# Designing a minibinder for a charged helical face of a DUF892 family protein

A surface crowded with lysines and carboxylates is awkward to bind. Its side chains are already well solvated, and a charge placed to pair with one may repel its neighbour. That was the problem at this mostly helical site on a DUF892 family protein from Lewinellaceae.

Target sequence: MANDQLTYLIQESLASMKAGGEIAKKATAEINNAASNQKLKSALEAGNKTAEQWRKRVDEALKESGGSSEPGNRIIEALYDVSTDVVKKYTDDYSRDLAIIETGQLALHYWIAAFGTMDAYAKRAGLTQTSKNMETCRKEAEQADKQHTDIALEIIESQN

Starting minibinder, 64 residues: SSEAAYNEVFELAGQAIRSKDKAEIRSLLDQIKQVAADNADILDALEKRRIQNLIDYLEERLAQ

Here is the predicted structure of the unmutated complex.
Amino acid sequence: MANDQLTYLIQESLASMKAGGEIAKKATAEINNAASNQKLKSALEAGNKTAEQWRKRVDEALKESGGSSEPGNRIIEALYDVSTDVVKKYTDDYSRDLAIIETGQLALHYWIAAFGTMDAYAKRAGLTQTSKNMETCRKEAEQADKQHTDIALEIIESQN
Amino acid sequence: SSEAAYNEVFELAGQAIRSKDKAEIRSLLDQIKQVAADNADILDALEKRRIQNLIDYLEERLAQ
């Protein structure tokens, strides 16, 4: 009973994360090309490769848990609607790059929370491969988040 | 593939968004429209919507 409920919650969460990954793939292709700072562009390109691995690990987790696809993710959709609005709102490179970083870090914190929750819950549900993979994804998202902050500070300092 | 076409559109879009030269923006917008038209049969509904929103934005910017 409790393991069935936990497993069902894990399956639904992973399905939402899969849908979110597909939304993010399209949105990040759009956002990355609006970035101007070269370190930011390089970090976003590296992030695309890392996100490819995240989508694969979410697919593997859905397979291990017995879950299926989910048609949407309202949280990620809203975060990336904001990101495209950022591109349209700021016409100068400085503000646009900082706004891209800000929305990127909001999205990364969704992933940090989602991966961390799946790691913890999957461990208790006996989904060993999912727990290991979600821990790896969480650490990668945390490192990307720290890198975003470092790049933002460099951009701010170079302006001054 | 639809991914390749979508990515090509948004590579051109990045150049157009960063540009301050209306002639350059117009040229890039024309290229964006051509890529979208050439690939209309393989682009999915979400891709088409995001591309159309981009086109609308660049046209509004050129009109200003």

All structures and outcomes here are computed predictions, untested by experiment. A script made each substitution in the best design so far, called the template.

## Arg18→Lys

With Arg18→Lys in the binder's first helix, the target was predicted to be engaged better than by the starting design. The start could not be placed reliably on the target, so arginine had no contacts to compare. Lys18 hydrogen-bonded to the backbone of target Asn33 and Ala35 and rested against Ala34, despite the like charge of target Lys41 nearby. Its compact ammonium group probably suited the carbonyls exposed at the end of that target helix. This design became the template.

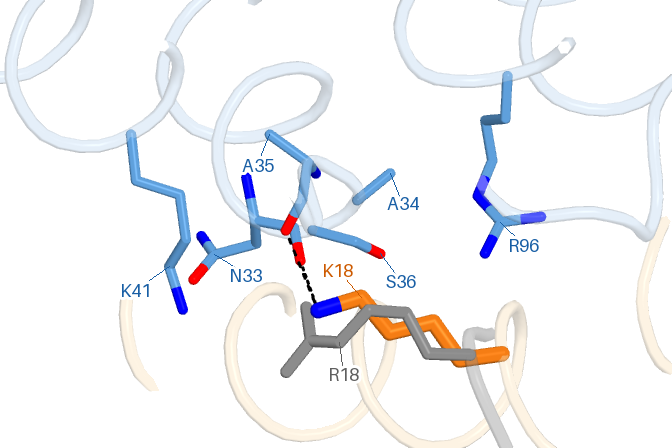
Arg18→Lys, with the old side chain in gray, the new one in orange, and target residues including Asn33, Ala34, Ala35 and Lys41 in blue. These views use one predicted model apiece and draw its polar contacts as dashes; only those that persist from model to model count as bonds in the text.

## Gly14→Leu

Next came Gly14→Leu, and the result was a far looser predicted binder than the template. Gly14, in the first helix, had only grazed target Asn33, and with leucine the model found no dependable binding arrangement. There may have been no room for a bulky side chain where the helices met. Glycine stayed.

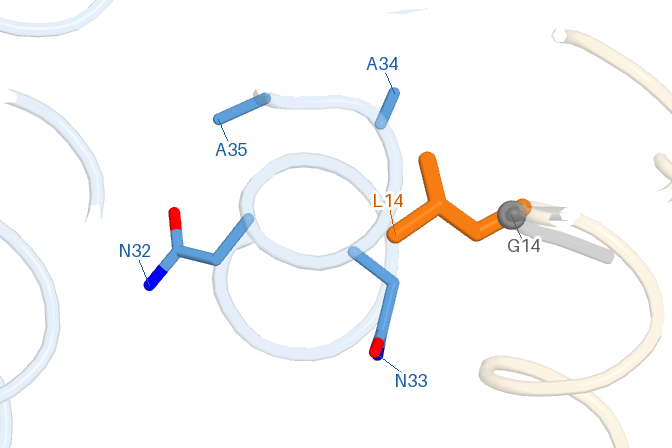
Gly14→Leu, laid onto the template's pose beside target Asn32, Asn33, Ala34 and Ala35.

## Phe10→Tyr

In the calculations, Phe10→Tyr appeared to compromise binding. Phe10, also in the first helix, had lain against target Glu30, whereas the tyrosine design had no well-defined placement. The added hydroxyl perhaps crowded the site or was costly to strip of water. The template kept phenylalanine.

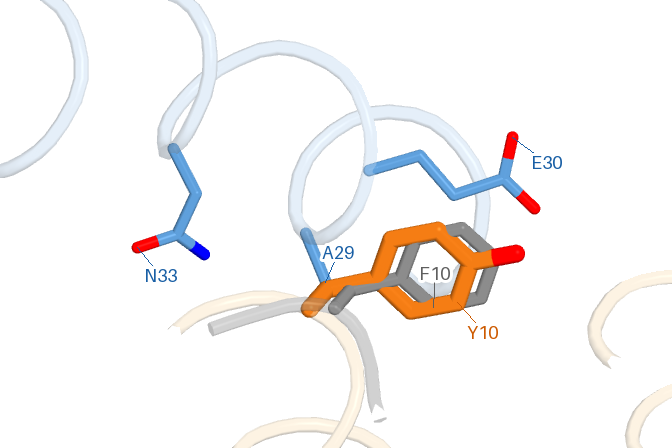
Phe10→Tyr beside target Ala29, Glu30 and Asn33.

## Leu46→Tyr

Engineered into the template's third helix, Leu46→Tyr tightened predicted binding. Leucine had contacted target Ile23 and Lys26, and tyrosine kept only Lys26. Elsewhere, binder Arg50 gained a hydrogen bond to target Thr84, and binder Asn53 gained one to target Lys88. Arg50 also left target Ala27 and approached the like charge of Lys88, while binder Tyr6 lost its hydrogen bond to the target's Lys26 backbone. The benefit may therefore have come from reseating the helix. Tyr46 was carried forward.

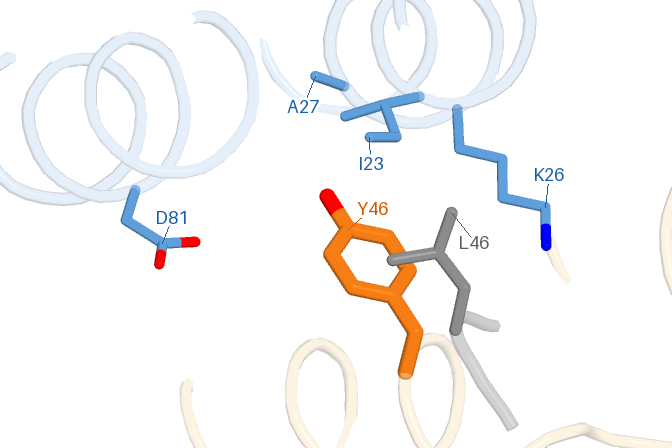
Leu46→Tyr among target Ile23, Lys26, Ala27 and Asp81.

## Asn53→Gln

With Asn53→Gln in place, modelled engagement was worse than the template's. Asparagine had hydrogen-bonded to target Lys88 from the third helix, but glutamine hardly met that lysine. The extra methylene probably carried the amide out of position, and Asn53 was retained.

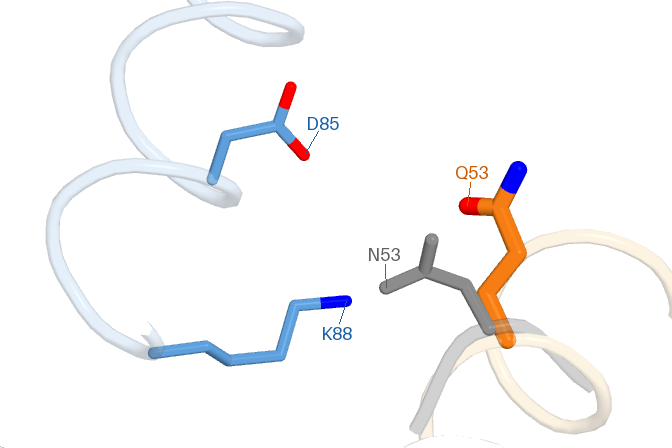
Asn53→Gln near target Asp85 and Lys88.

## Phe10→Tyr alongside Tyr46

Phe10→Tyr was evaluated in the newer template, and it gave a far looser predicted binder. Phenylalanine had still leaned on target Glu30, and tyrosine again left no trustworthy complex. Losing in both backgrounds suggested that the hydroxyl itself was poorly tolerated. The design was discarded.

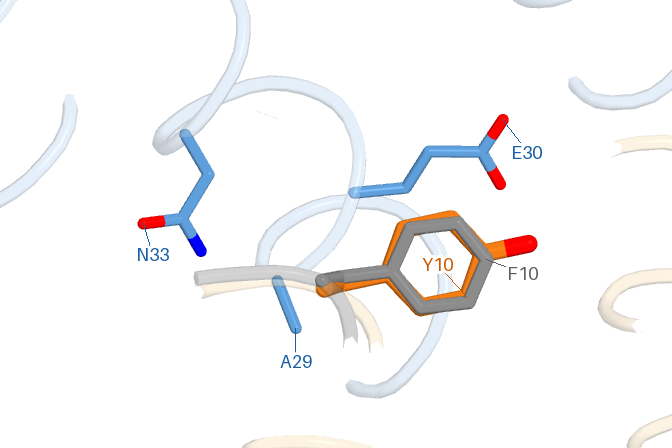
Phe10→Tyr with target Ala29, Glu30 and Asn33.

## Lys18→Thr

According to the model, Lys18→Thr appeared to weaken binding. The lysine's hydrogen bonds to the backbone of target Asn33 and Ala35 gave way to glancing contacts with Ala34, Ser36 and Arg96. Threonine was presumably too short to reach the carbonyls, and any relief from repulsion by target Lys41 did not compensate. Lys18 stayed.

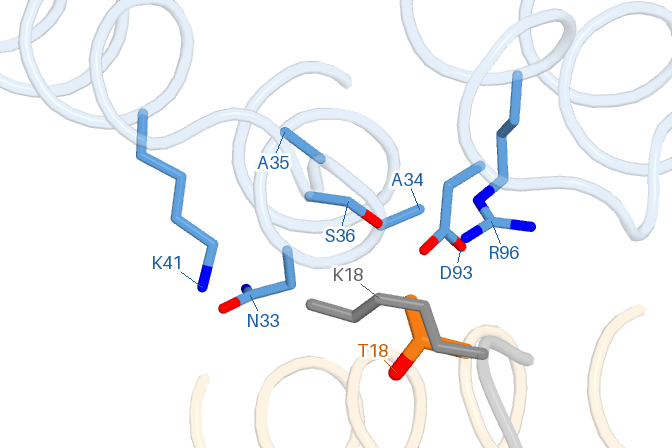
Lys18→Thr amid target residues including Asn33, Ala34, Ala35, Ser36 and Arg96.

## Glu47→Gly

Introduced into the third helix, Glu47→Gly loosened predicted binding. Glutamate had lain along target Lys26 and formed a salt bridge with it, while glycine made no lasting contact. Binder Tyr6 regained its bond to the Lys26 backbone, but the lost ion pair, and possibly glycine's low helix propensity, seemed to matter more. Glu47 was kept.

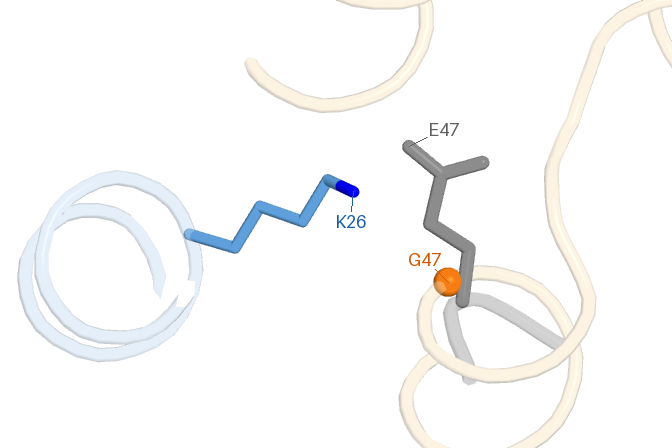
Glu47→Gly beside target Lys26.

## Glu11→Asp

With Glu11→Asp in the first helix, the target was predicted to be held less well than by the template. Both acids only brushed target Asn33, so the contacts did not explain the loss. The template was unchanged.

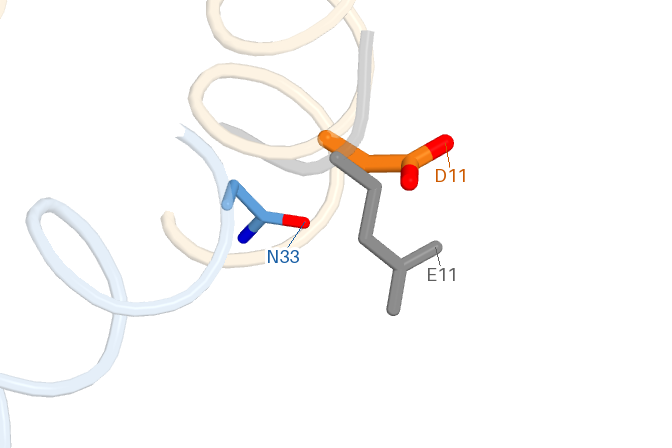
Glu11→Asp beside target Asn33.

## Glu3→Tyr

The Glu3→Tyr design was computed to be about as tight a binder as the template. Near the start of the first helix, a salt bridge to target Lys25 was exchanged for packing against Lys25, Lys26 and Ala29. An aromatic ring can lie along lysine's hydrocarbon stem, which apparently made for an even trade. The template retained Glu3.

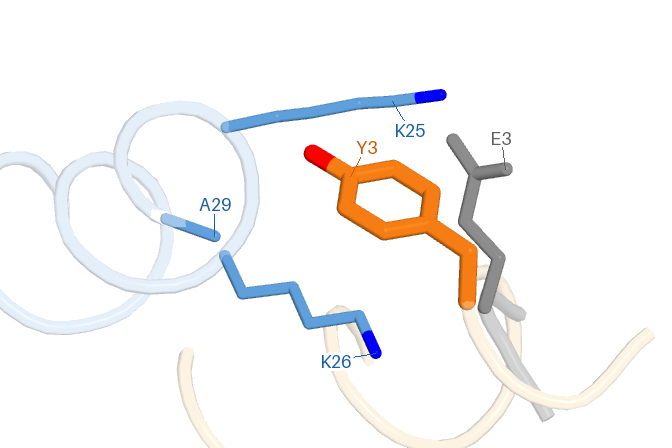
Glu3→Tyr with target Lys25, Lys26 and Ala29.

## Leu54→Ser

In the predictions, Leu54→Ser appeared to boost binding. Both residues merely skimmed target Lys88 from the third helix, so no new contact accounted for the gain. A small polar group may simply have suited the charged surroundings better than a greasy one. Ser54 joined the template.

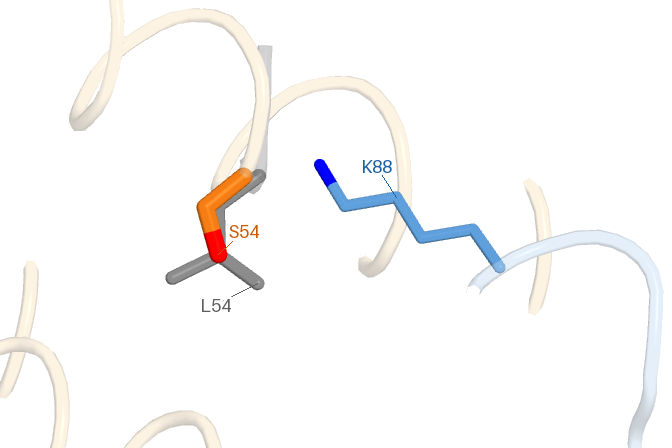
Leu54→Ser near target Lys88.

## Ser54→Asp

Built into that template, Ser54→Asp loosened modelled binding. Where serine had scarcely reached target Lys88, aspartate formed a salt bridge, but it also sat near the like charge of target Glu30. Binder Asn53 lost its hydrogen bond to Lys88, although binder Tyr6 recovered its bond to the target's Lys26 backbone. Repulsion and competition for the lysine plausibly outweighed the gains. Serine stayed.

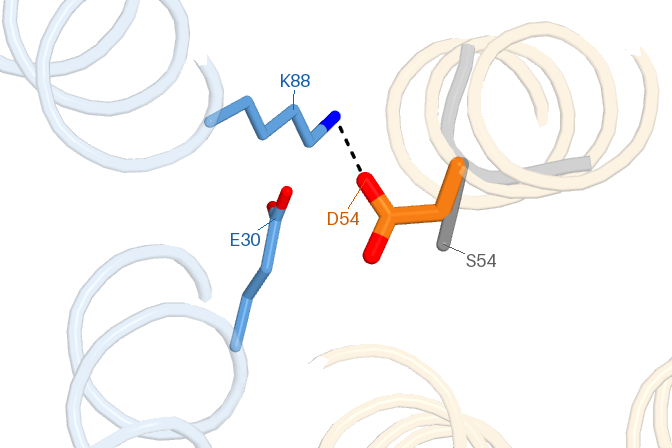
Ser54→Asp with target Glu30 and Lys88.

## Asn53→Lys

With Asn53→Lys in place, the target was predicted to be engaged about as well as by the template. The hydrogen bond to target Lys88 was replaced by a salt bridge to target Asp85. Unlike glutamine, lysine found another partner, which likely explained the tie. It was not adopted.

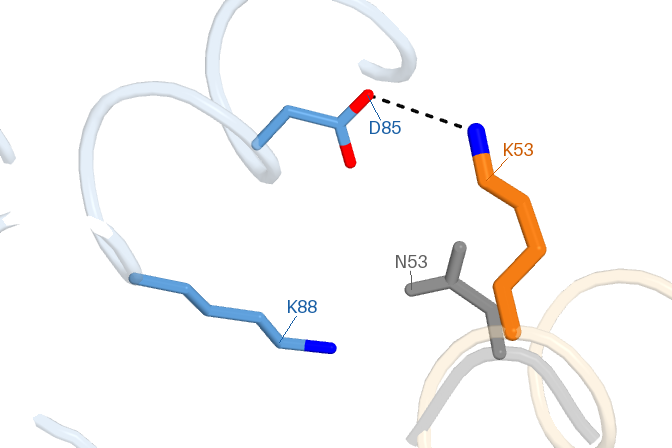
Asn53→Lys near target Asp85 and Lys88.

## Arg50→Asn

Evaluating Arg50→Asn gave a looser predicted binder than the template. From the third helix, arginine had formed salt bridges with target Glu30 and Asp81 and a hydrogen bond with Thr84. Asparagine made only faint contact with Glu30, and binder Asn53 lost its bond to target Lys88. Arginine's reach and charge seemed well worth its proximity to that lysine, and it was kept.

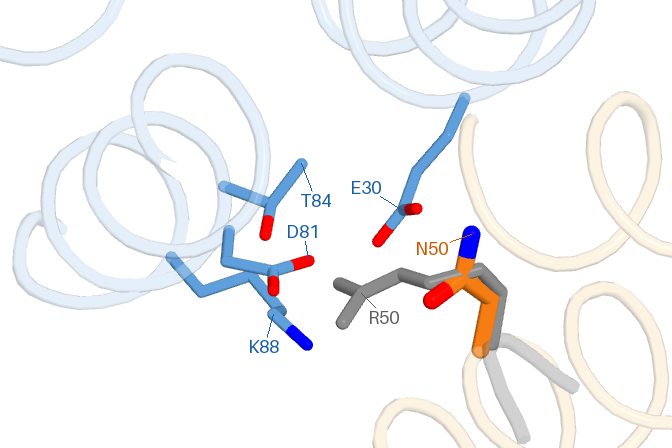
Arg50→Asn among target Glu30, Asp81, Thr84 and Lys88.

## Ser54→Lys

By the model's estimate, Ser54→Lys appeared to compromise binding severely. Serine had made only marginal contact with target Lys88, yet the lysine design could not be positioned with confidence. A long cation may have crowded the site and repelled Lys88. Serine remained, and the results with leucine, aspartate and lysine together suggested a preference for something small and neutral.

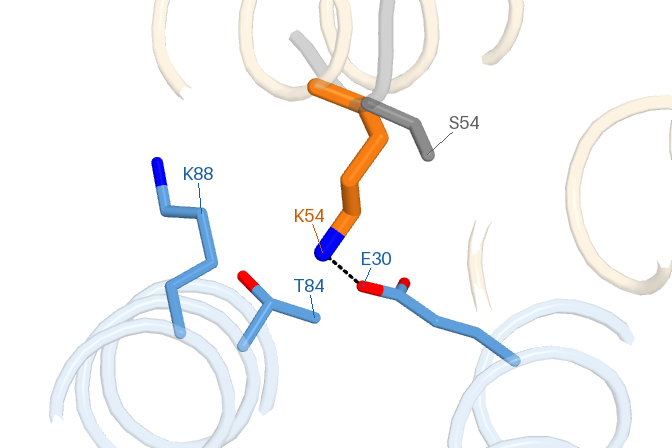
Ser54→Lys with target Glu30, Thr84 and Lys88.

## Phe10→Met

Engineered into the template, Phe10→Met tightened predicted binding. Methionine rested on target Glu30, as phenylalanine had. Around it, binder Tyr6 regained its hydrogen bond to the target's Lys26 backbone, binder Ile17 settled against target Lys88, and binder Arg50 added packing against Glu30. A slimmer, flexible side chain may have let the surfaces fit more closely, consistent with the poor showing of the larger tyrosine. Met10 was carried forward.

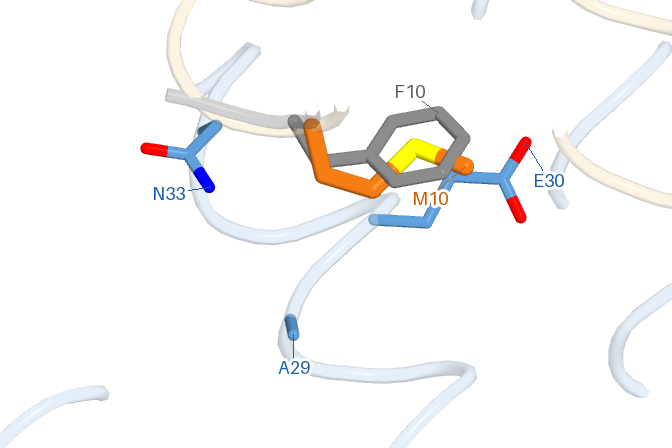
Phe10→Met beside target Ala29, Glu30 and Asn33.

## Asn53→Lys alongside Met10

With Asn53→Lys in the methionine-bearing template, predicted engagement was about unchanged. Once more, a hydrogen bond to target Lys88 was traded for a salt bridge to target Asp85, suggesting that the two were of similar value. Asn53 stayed.

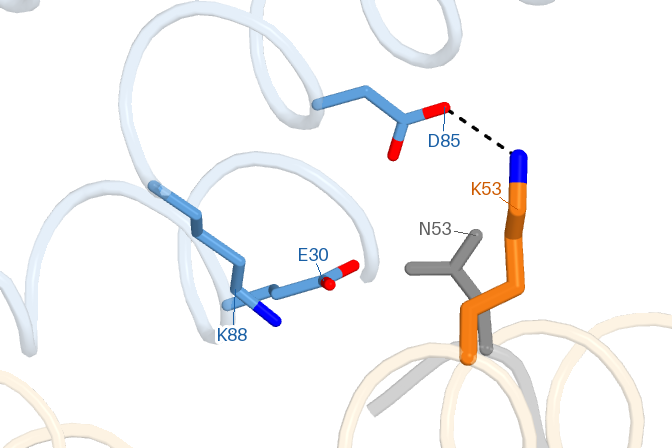
Asn53→Lys with target Glu30, Asp85 and Lys88.

## The best design and what this target wanted

The best design combined Arg18→Lys, Leu46→Tyr, Leu54→Ser and Phe10→Met. It was predicted to bind far better than the start, with a confidently modelled interface.

Final sequence: SSEAAYNEVMELAGQAIKSKDKAEIRSLLDQIKQVAADNADILDAYEKRRIQNSIDYLEERLAQ

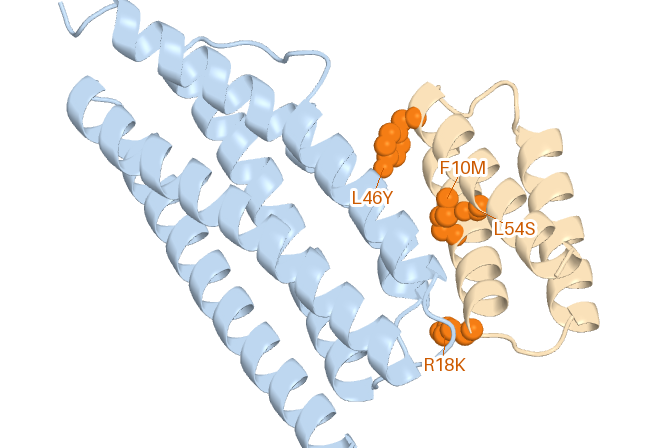
The whole final complex, with the target in pale blue, the binder in pale orange and the side chains that differ from the start as orange spheres.

On the binder's first helix, the predictions favored a lysine at 18 to reach the backbone of target Asn33 and Ala35, glycine at 14, and a flexible nonpolar methionine at 10 against target Glu30. Position 3 accepted either an acid or an aromatic ring beside target Lys25.

On the third helix, they favored Tyr46, which finally lay against target Ile23, Lys26 and Glu77, and an acid at 47 for target Lys26. They also favored the long cation Arg50, which ended up pairing with target Glu30, Asp81 and Asp85. Position 53 did best with a polar group able to bond to target Lys88 or Asp85, and position 54 with a small neutral one.

Binder Tyr6 and Asp44 also engaged target Lys26, binder Arg49 paired with target Glu77 and Asp81, and binder Ile17 and Tyr57 met target Lys88, though none of these was varied.

The predictions disfavored added bulk at 10 or 14, the shorter side chains tried at 11, 18, 47 and 50, glutamine at 53, and either charge at 54, where the target presented an acid and a base close together.